Interviewer: Here are the two sequences we start from.
Target, the FeoA-like domain-containing protein (ferrous iron transporter family) from Sphingomonadales: MTLDTFSPNIAAIIDGINWHNLKENEAHRLRSFGFEEGASIYVRHRGILFWRDPIVVQIGRMTIALRAKTARHIMLRPAENQDIGHG
Binder, a nanobody, the first parent sequence: DVQLVESGGGSVQAGGSLRLSCAASGKTSSLFAMGWFRQAPGKEREGVAAGVFGYGMTYYADSVKGRFTVSLDNAENTVYLQMNSLKPEDTALYYCAAYLLYPTPSGKLGKYIYWGQGTQVTVSS

This is the structural model for those sequences.
Amino acid sequence: MTLDTFSPNIAAIIDGINWHNLKENEAHRLRSFGFEEGASIYVRHRGILFWRDPIVVQIGRMTIALRAKTARHIMLRPAENQDIGHG
Amino acid sequence: DVQLVESGGGSVQAGGSLRLSCAASGKTSSLFAMGWFRQAPGKEREGVAAGVFGYGMTYYADSVKGRFTVSLDNAENTVYLQMNSLKPEDTALYYCAAYLLYPTPSGKLGKYIYWGQGTQVTVSS
């Protein structure tokens, strides 16, 4: 399941990223925010009014917004209890 | 509470230009986005353009792409709408909206939308 369609308010783990489908500046931005396979991520919100993006996510201590065209290249799985539990 | 102050409406001939502005004041710490909506007599309110603060994301209705430009001023919590190549079909009451996303105790984001009173744009043939 990709980040652009993942349900909000469900803890998730990045299961893979299609880096070669991303433009260089987008890939650099994602790496600088800690996007990598195994990272914990949380979809906080999706869309504004009549528009279906941005996808607002929390990764680490950061909250960032992504376009759906970027988010579709990030694969997620729901987190298990052991994936969620460190504070 | 958030207060919205709109300005810039008026009457122009087809092909003309207008610039709308809207400033948000008050408790704006959770301000996420601002945008413009319009409603013509006998029609439903429709989204025109919006921008997301801090992320450089903008959105447009198909009917205005290439003619209208939305921009934000983060320091002034202000949204602008530059309207060029205006058509009679653009005649409507234009509303500013402020879209807030705020943290809640549950960890979920709360959403709230403030609306301006509207400013009239009239485009004559």
């Amino acid at each position: 399941m990709t980040l652009d369609t993942f349900s909000p308010n469900i803890a998730a783990i990045i299961d893979g990223i299609n880096w070669h489908n991303l433009k260089e500046n987008e890939a650099h931005r994602l790496r600088s925010f800690g996007f990598e396979e195994g990272a914990s991520i949380y979809v906080r919100h999706r869309g504004i009014l009549f528009w279906r993006d941005p996808i607002v996510v929390q990764i680490g201590r950061m909250t960032i917004a992504l376009r759906a065209k970027t988010a579709r290249h990030i694969m997620l799985r729901p987190a298990e209890n052991q994936d969620i539990g460190h504070g | 509470d958030v207060q919205l102050v709109e300005s810039g409406g008026g009457s122009v001939q087809a092909g003309g230009s207008l610039r709308l502005s809207c400033a948000a004041s008050g408790k704006t710490s959770s301000l996420f986005a601002m945008g413009w909506f319009r409603q013509a007599p006998g029609k439903e309110r429709e989204g025109v353009a919006a921008g997301v603060f801090g992320y450089g994301m903008t959105y447009y209705a198909d009917s205005v792409k290439g003619r209208f430009t939305v921009s934000l001023d983060n320091a002034e919590n202000t949204v602008y709408l530059q309207m060029n190549s205006l058509k009679p079909e653009d005649t409507a009451l234009y509303y500013c909206a402020a879209y807030l996303l705020y943290p809640t105790p549950s960890g979920k984001l709360g959403k709230y939308i403030y609306w301006g009173q509207g400013t009239q744009v009239t485009v004559s043939s």
Where do they meet?

Designer: Mostly along the target's strand residues R44 and H45, the loop from G47 to P54, and the strand residues V56 and T63 to L66. Much of that surface is greasy or aromatic: I48, L49, F50, W51, P54. Polar and charged groups sit around it, including H45, D53 and R67. On the binder, F32 in CDR1 lies against target I48, P54 and V56. Y59 in CDR2 covers I48, W51, D53 and P54 and hydrogen-bonds to D53. In CDR3, Y99 and L101 meet H45, and L109 meets R44. Binder numbers simply count along the chain, not by an antibody scheme. Every structure and every binding effect we discuss is computed, not measured.

Interviewer: The first step changes four CDR3 residues together: A98V, Y99H, G110V and I113R. Is this variant worth pursuing for binding?

Designer: Yes, it is predicted to bind better, and all four mutations enter the parent sequence. Y99 hydrogen-bonds to target H45 and lies against H45, I48 and L49. H99 keeps that hydrogen bond and the contacts with I48 and L49, and its side chain adds a hydrogen bond to the backbone of L49. V98 grazes L49, R113 stays against L49 as I113 did, and position 110 touches nothing before or after. Histidine's extra polar contact may help, but with four mutations at once none can be given the credit.

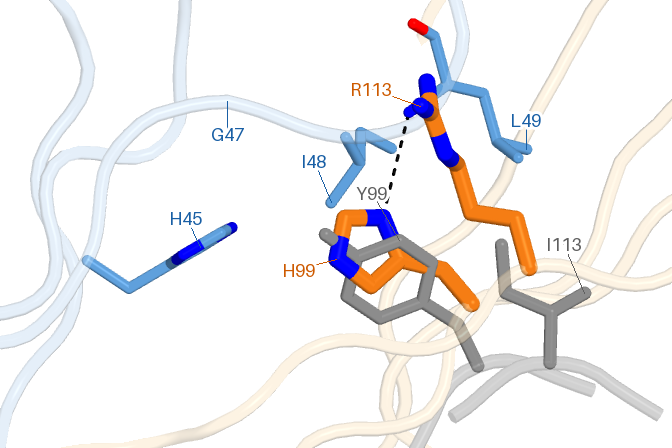
Y99H and I113R beside target residues H45, G47, I48 and L49, with the old side chains gray, the new ones orange and the target blue. These views use one predicted model apiece and draw its polar contacts as dashes; the text follows the consensus of the predictions, so the two can differ.

Interviewer: Next is L101S, also in CDR3, where the leucine rests on target H45. I was wondering whether you might tell me if this change makes the nanobody a weaker binder of the target.

Designer: Yes, a weaker binder, by prediction, so L101 stays. S101 only grazes H45, and H99 loses its hydrogen bond to that same residue. F32 picks up a contact with H45, while M57 lets go of L66. The likely reason is size and polarity: serine is smaller and more polar than leucine, so it covers less of H45.

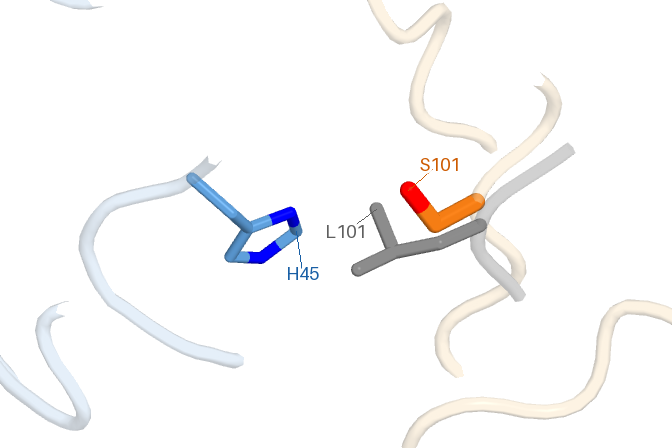
L101S beside target residue H45.

Interviewer: Now a pair: F32I in CDR1 and K111P in CDR3. F32 touches target I48, P54 and V56, while K111 only brushes H45. What is the expected affinity change for the double variant?

Designer: None to speak of, so the parent sequence stands. I32 keeps I48 but loses P54 and V56, which fits a side chain smaller than phenylalanine and without its ring. P111 has no lasting contact here, and the hydrogen bond from H99 to H45 goes. Two mutations moved together, so a gain from one could be hiding a loss from the other.

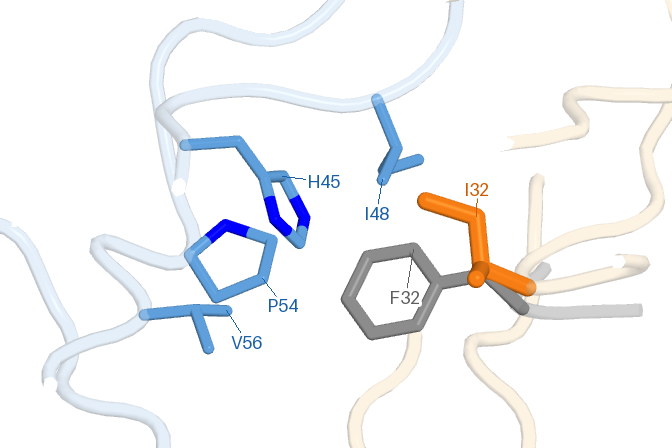
F32I beside target residues H45, I48, P54 and V56.

Interviewer: Another pair: F32Y in CDR1 with Y59I in CDR2. Does it compromise recognition of the target?

Designer: Yes, predicted recognition is badly compromised, and neither mutation is kept. Y59 touches I48, W51, D53, P54 and R67 and hydrogen-bonds to D53. I59 still meets I48, W51 and D53, but the hydrogen bond and the contacts with P54 and R67 are gone. Y32 trades P54 and V56 for H45. Isoleucine has neither a ring nor a polar group, which probably matters beside W51 and D53, though the pair doesn't show how much of the loss belongs to each position.

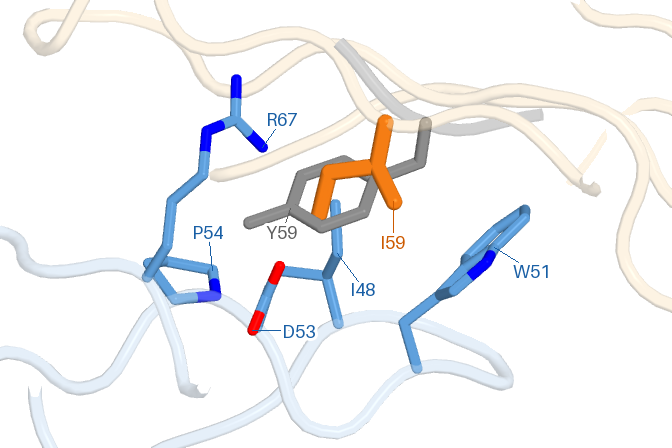
Y59I beside target residues I48, W51, D53, P54 and R67.

Interviewer: L109A is a single mutation in CDR3, where the leucine lies against target R44. Is it worth pursuing for binding?

Designer: No, it is predicted to bind worse, and L109 remains. A109 makes only glancing contact with N9, R44 and H45, and H99 again loses its hydrogen bond to H45. Alanine is probably just too small to cover R44 as leucine does.

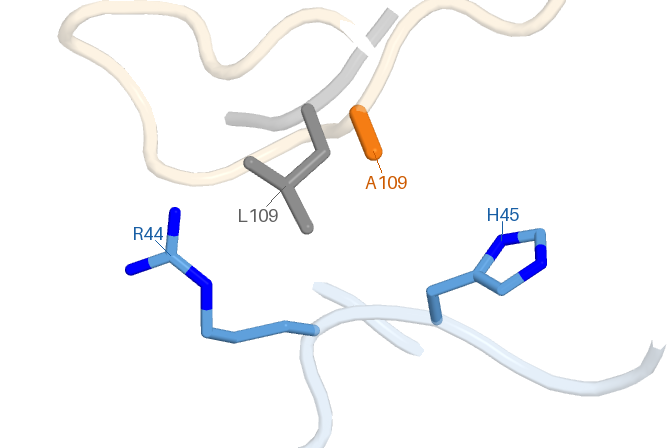
L109A beside target residues R44 and H45.

Interviewer: A larger set now: A50R, V52Y and Y55L in CDR2, plus L109W in CDR3. In the parent sequence, A50 meets W51, V52 meets I48 and P54, Y55 meets I64 and A65, and L109 meets R44. I was wondering whether you might tell me if these changes make it a weaker binder.

Designer: Yes, and by a wide margin in the predictions, so all four are dropped. The model finds no dependable way to place this variant on the target, so there are no new contacts to interpret. Three of the four side chains become much bulkier, which may crowd the interface, but this step can't say which mutation does the damage.

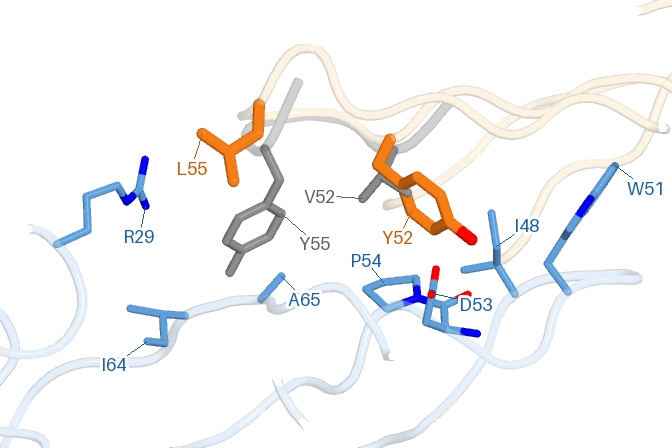
V52Y and Y55L laid onto the parent sequence's pose, near target residues R29, I48, W51, D53, P54, I64 and A65.

Interviewer: R113Q, then, at the CDR3 position beside target L49. What is the expected affinity change?

Designer: None to speak of, and R113 stays. Q113 keeps the contact with L49. Arginine's positive charge has no acidic partner among its listed contacts, so losing it plausibly costs little.

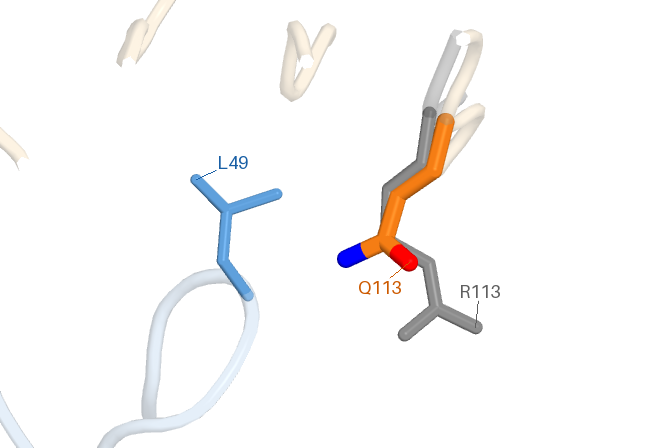
R113Q beside target residue L49.

Interviewer: K111P comes back, this time without F32I. Does it compromise recognition of the target?

Designer: No, recognition is predicted to improve, and P111 joins the parent sequence. K111 only brushes H45, while P111 rests against it. A compact, nonpolar side chain may suit that spot better than a long charged one. The comparison is also informative about F32: the same proline brought no net gain alongside F32I, which suggests that isoleucine at 32 carries a cost.

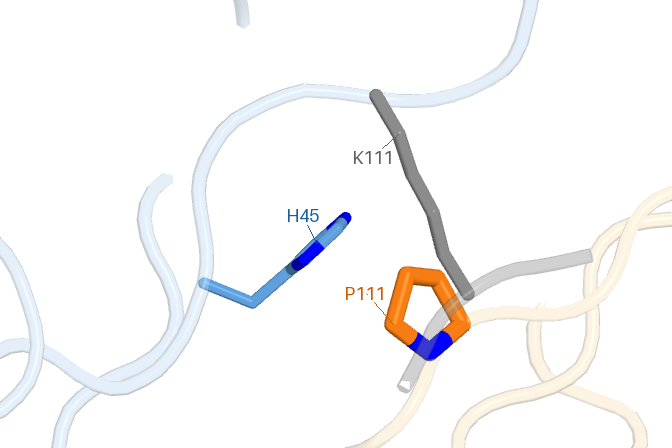
K111P beside target residue H45.

Interviewer: Four at once: Y59K in CDR2 with A97G, L101E and L109F in CDR3. Is this variant worth pursuing for binding?

Designer: No, it is predicted to bind far worse, and nothing carries over. K59 forms a salt bridge with D53 and still touches W51, but loses I48, P54 and the hydrogen bonds Y59 made to D53 and R67. E101 gains a salt bridge with R44 and a hydrogen bond to H45, and F109 still lies against R44. G97 only skims L49. Elsewhere, H99 loses its hydrogen bonds to H45 and to the backbone of L49, and the backbone of G107 loses its own to R44. New charge pairs apparently don't repay what is lost, though the four effects can't be separated.

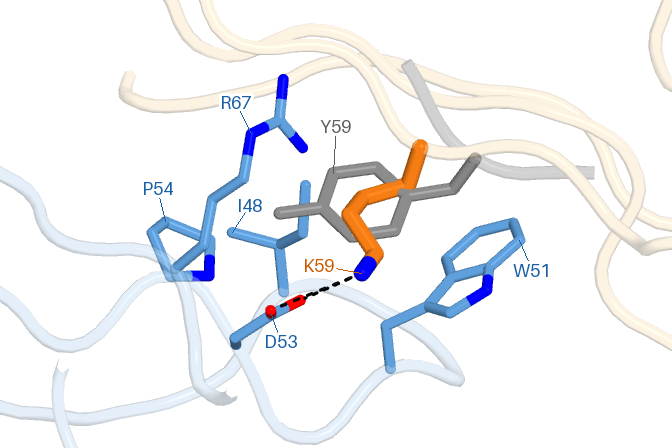
Y59K beside target residues I48, W51, D53, P54 and R67.

Interviewer: Now A50T and Y59F in CDR2, with L101N and L109Q in CDR3. I was wondering whether you might tell me if this makes a weaker binder.

Designer: Yes, a much weaker one in the predictions, so the parent sequence is unchanged. Once more the model can't settle on a trustworthy placement, so the contacts explain nothing. Y59F removes only a hydroxyl, but it arrives with three other mutations, two of which put polar side chains where leucines were. The blame can't be divided.

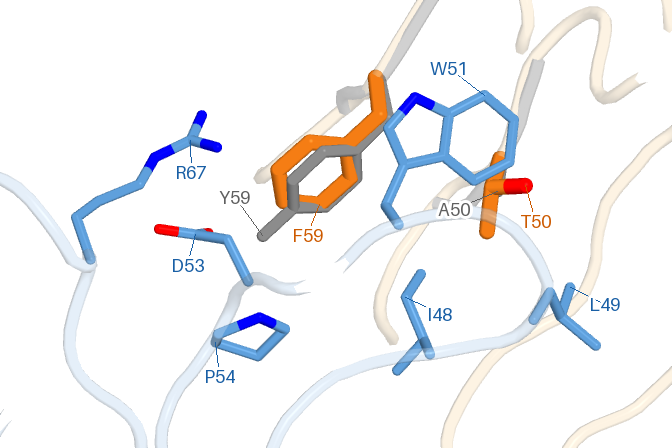
A50T and Y59F laid onto the parent sequence's pose, near target residues I48, L49, W51, D53, P54 and R67.

Interviewer: Next, F32L and A33F in CDR1, with L101I and S106T in CDR3. What is the expected affinity change?

Designer: A large decrease, and none of the four is kept. L32 has no lasting contact, where F32 had I48, P54 and V56. F33 reaches W51 as well as I48, and I101 keeps H45. T106 loses a faint touch on R44. F37 and W115 gain contacts around L49 and W51, but V52 and Y59 both let go of I48, and Y59 loses its hydrogen bond to R67. Phenylalanine is far larger than alanine and may be pushing its neighbors aside, but that is only a guess from a mixed set.

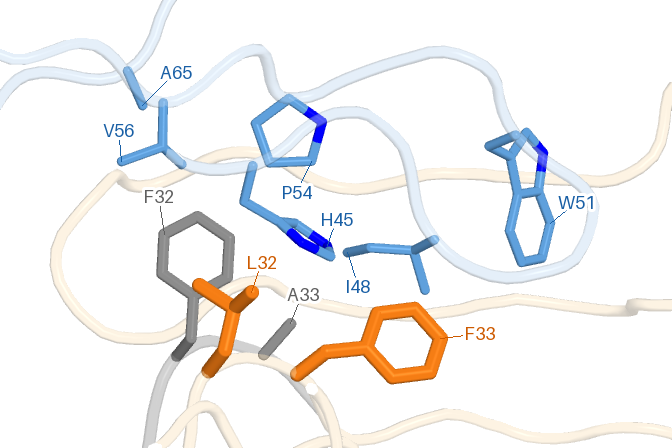
F32L and A33F beside target residues H45, I48, W51, P54, V56 and A65.

Interviewer: And F32L alone? Does it compromise recognition of the target?

Designer: Yes, predicted recognition is compromised, plainly but less severely than with the foursome. F32 stays. L32 holds on to I48 but loses P54 and V56, and V52 also loses I48. The smaller, non-aromatic side chain probably covers too little of this patch.

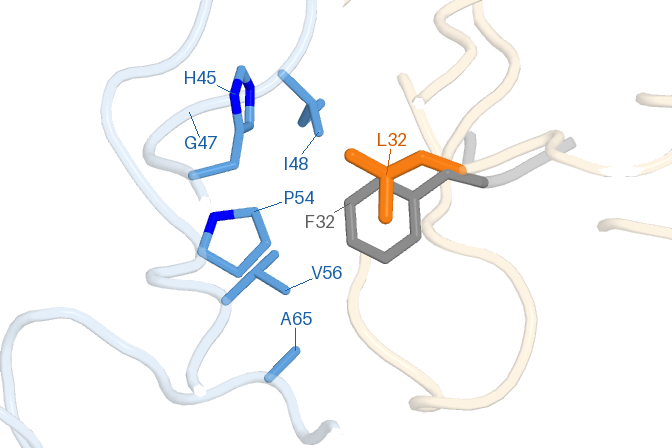
F32L beside target residues H45, G47, I48, P54, V56 and A65.

Interviewer: The next pair is G56D in CDR2 and P105A in CDR3, neither of which has a steady contact with the target in the parent sequence. Is it worth pursuing for binding?

Designer: Yes, it is predicted to bind better, and both mutations enter the parent sequence. The contacts don't explain why. D56 merely grazes R67, an oppositely charged neighbor, and A105 touches nothing. Meanwhile V52 loses I48, and Y59 loses its hydrogen bonds to R67 and to the backbone of D53, keeping the one to D53's side chain. Which mutation helps is unresolved.

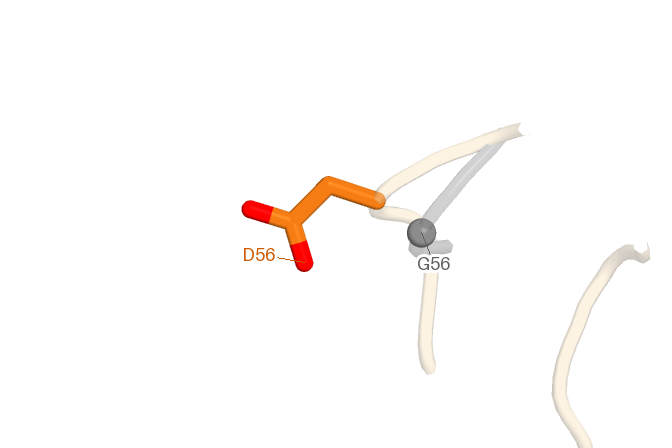
G56D in CDR2, with no target residue close enough to be drawn.

Interviewer: A50E and Y59N, both in CDR2, where A50 sits on W51 and Y59 spans I48 to P54. I was wondering whether you might tell me if the pair makes a weaker binder.

Designer: Yes, far weaker by prediction, and both are rejected. The model gives no reliable placement, so there are no contacts to compare. One plausible reason is polarity: a charged glutamate faces W51, and asparagine lacks tyrosine's ring. The two aren't tested apart.

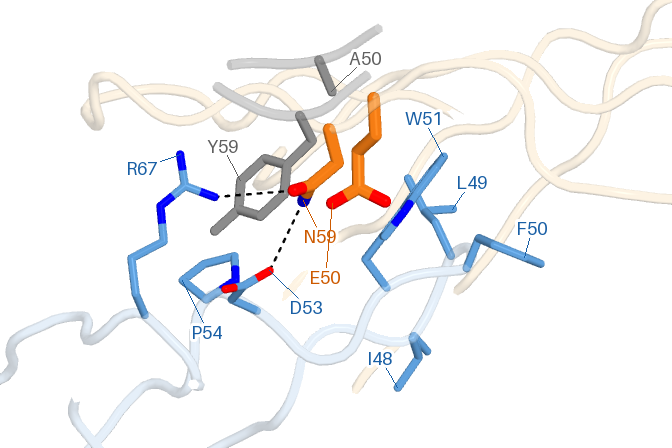
A50E and Y59N laid onto the parent sequence's pose, near target residues I48, L49, F50, W51, D53, P54 and R67.

Interviewer: L109I, on its own in CDR3. The leucine now lies against both R44 and V56. What is the expected affinity change?

Designer: None to speak of, so L109 stays. I109 keeps R44 and drops V56. The two side chains are equally large and equally nonpolar, which probably explains the tolerance; alanine, much smaller, is predicted to be worse here.

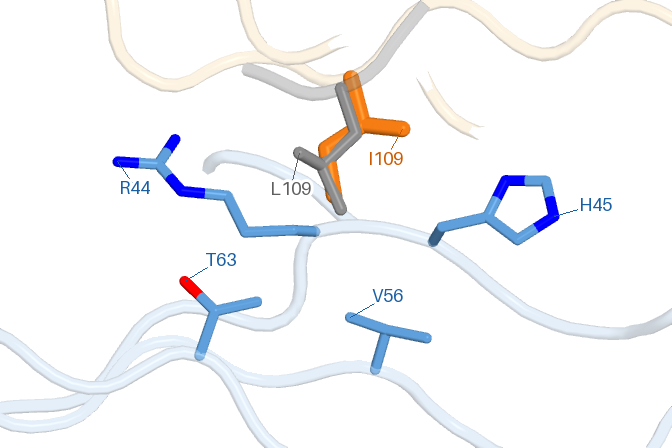
L109I beside target residues R44, H45, V56 and T63.

Interviewer: V110E with R113D, both in CDR3. The second reverses a charge. Does the pair compromise recognition?

Designer: No, predicted recognition is unaffected, and the parent sequence stays as it is. D113 lies against L49, where R113 only skimmed L49 and H45. E110, like V110, reaches nothing. H99 gains a hydrogen bond to the backbone of G47, and L109 gains H45. Both positions seem to tolerate a change of charge, at least together.

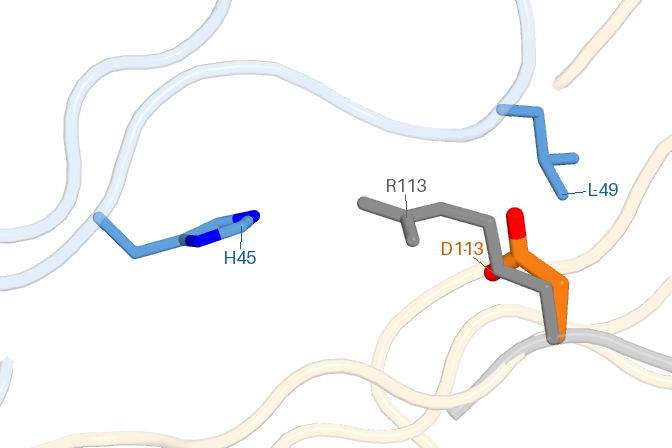
R113D beside target residues H45 and L49.

Interviewer: D56E, in CDR2, keeps the negative charge and adds a little length. Is it worth pursuing for binding?

Designer: No, it is predicted to bind far worse, so D56 remains. E56 loses the faint touch on R67. The backbone of T58 gains a hydrogen bond to R67, and Y59 gains a contact there too, but Y55 loses its hydrogen bond to the backbone of A65, and L109 loses V56. Those shifts look too small to account for so large a drop, so the cause stays open.

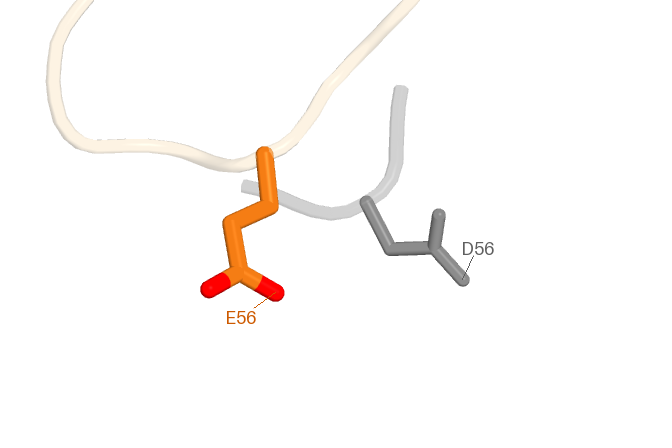
D56E in CDR2, with no target residue close enough to be drawn.

Interviewer: Which sequence comes out on top?

Designer: The parent sequence as it now stands, with A98V, Y99H, G110V, I113R, K111P, G56D and P105A. It is predicted to bind far better than the starting nanobody.
Best design: DVQLVESGGGSVQAGGSLRLSCAASGKTSSLFAMGWFRQAPGKEREGVAAGVFGYDMTYYADSVKGRFTVSLDNAENTVYLQMNSLKPEDTALYYCAVHLLYPTASGKLVPYRYWGQGTQVTVSS

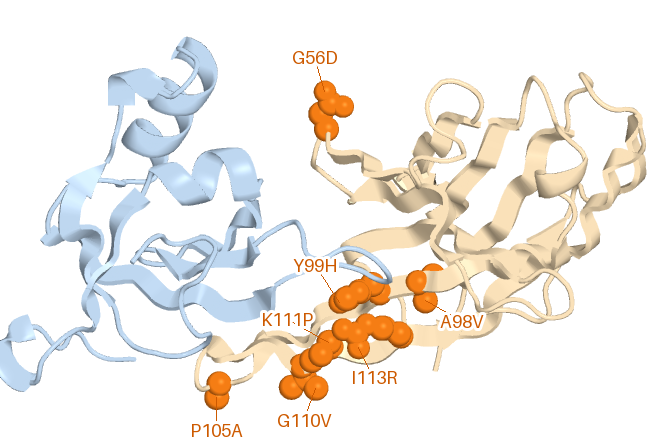
The whole complex, target pale blue and nanobody pale orange, with the side chains that differ from the start as orange spheres.

Interviewer: So what does this target want from a binder?

Designer: The predictions favor a broad nonpolar and aromatic surface with a few well-placed polar groups. At 32 they favor phenylalanine, over I48, P54, V56 and A65; leucine alone is worse, and isoleucine seems to cost something. At 59 they favor tyrosine, which covers I48, W51, D53 and P54 and hydrogen-bonds to D53. Isoleucine, lysine, phenylalanine and asparagine all appear in much worse variants, though always with other mutations.

In CDR3, position 101 wants a nonpolar side chain of leucine's size against H45, since serine alone is worse. Position 109 wants leucine or isoleucine against R44, not alanine. Proline at 111 suits H45. Histidine at 99 links H45 and L49, though it arrived in a group. Position 113 is forgiving: arginine and glutamine are predicted to be equivalent, and aspartate does no harm alongside V110E.

Avoid trimming F32, L101 or L109, and be wary of replacing the small alanines at 33 and 50, which sit close to I48 and W51; the larger replacements there all come in failing groups, so that is a caution, not a proof. Keep aspartate at 56 rather than glutamate, even though the contacts don't say why.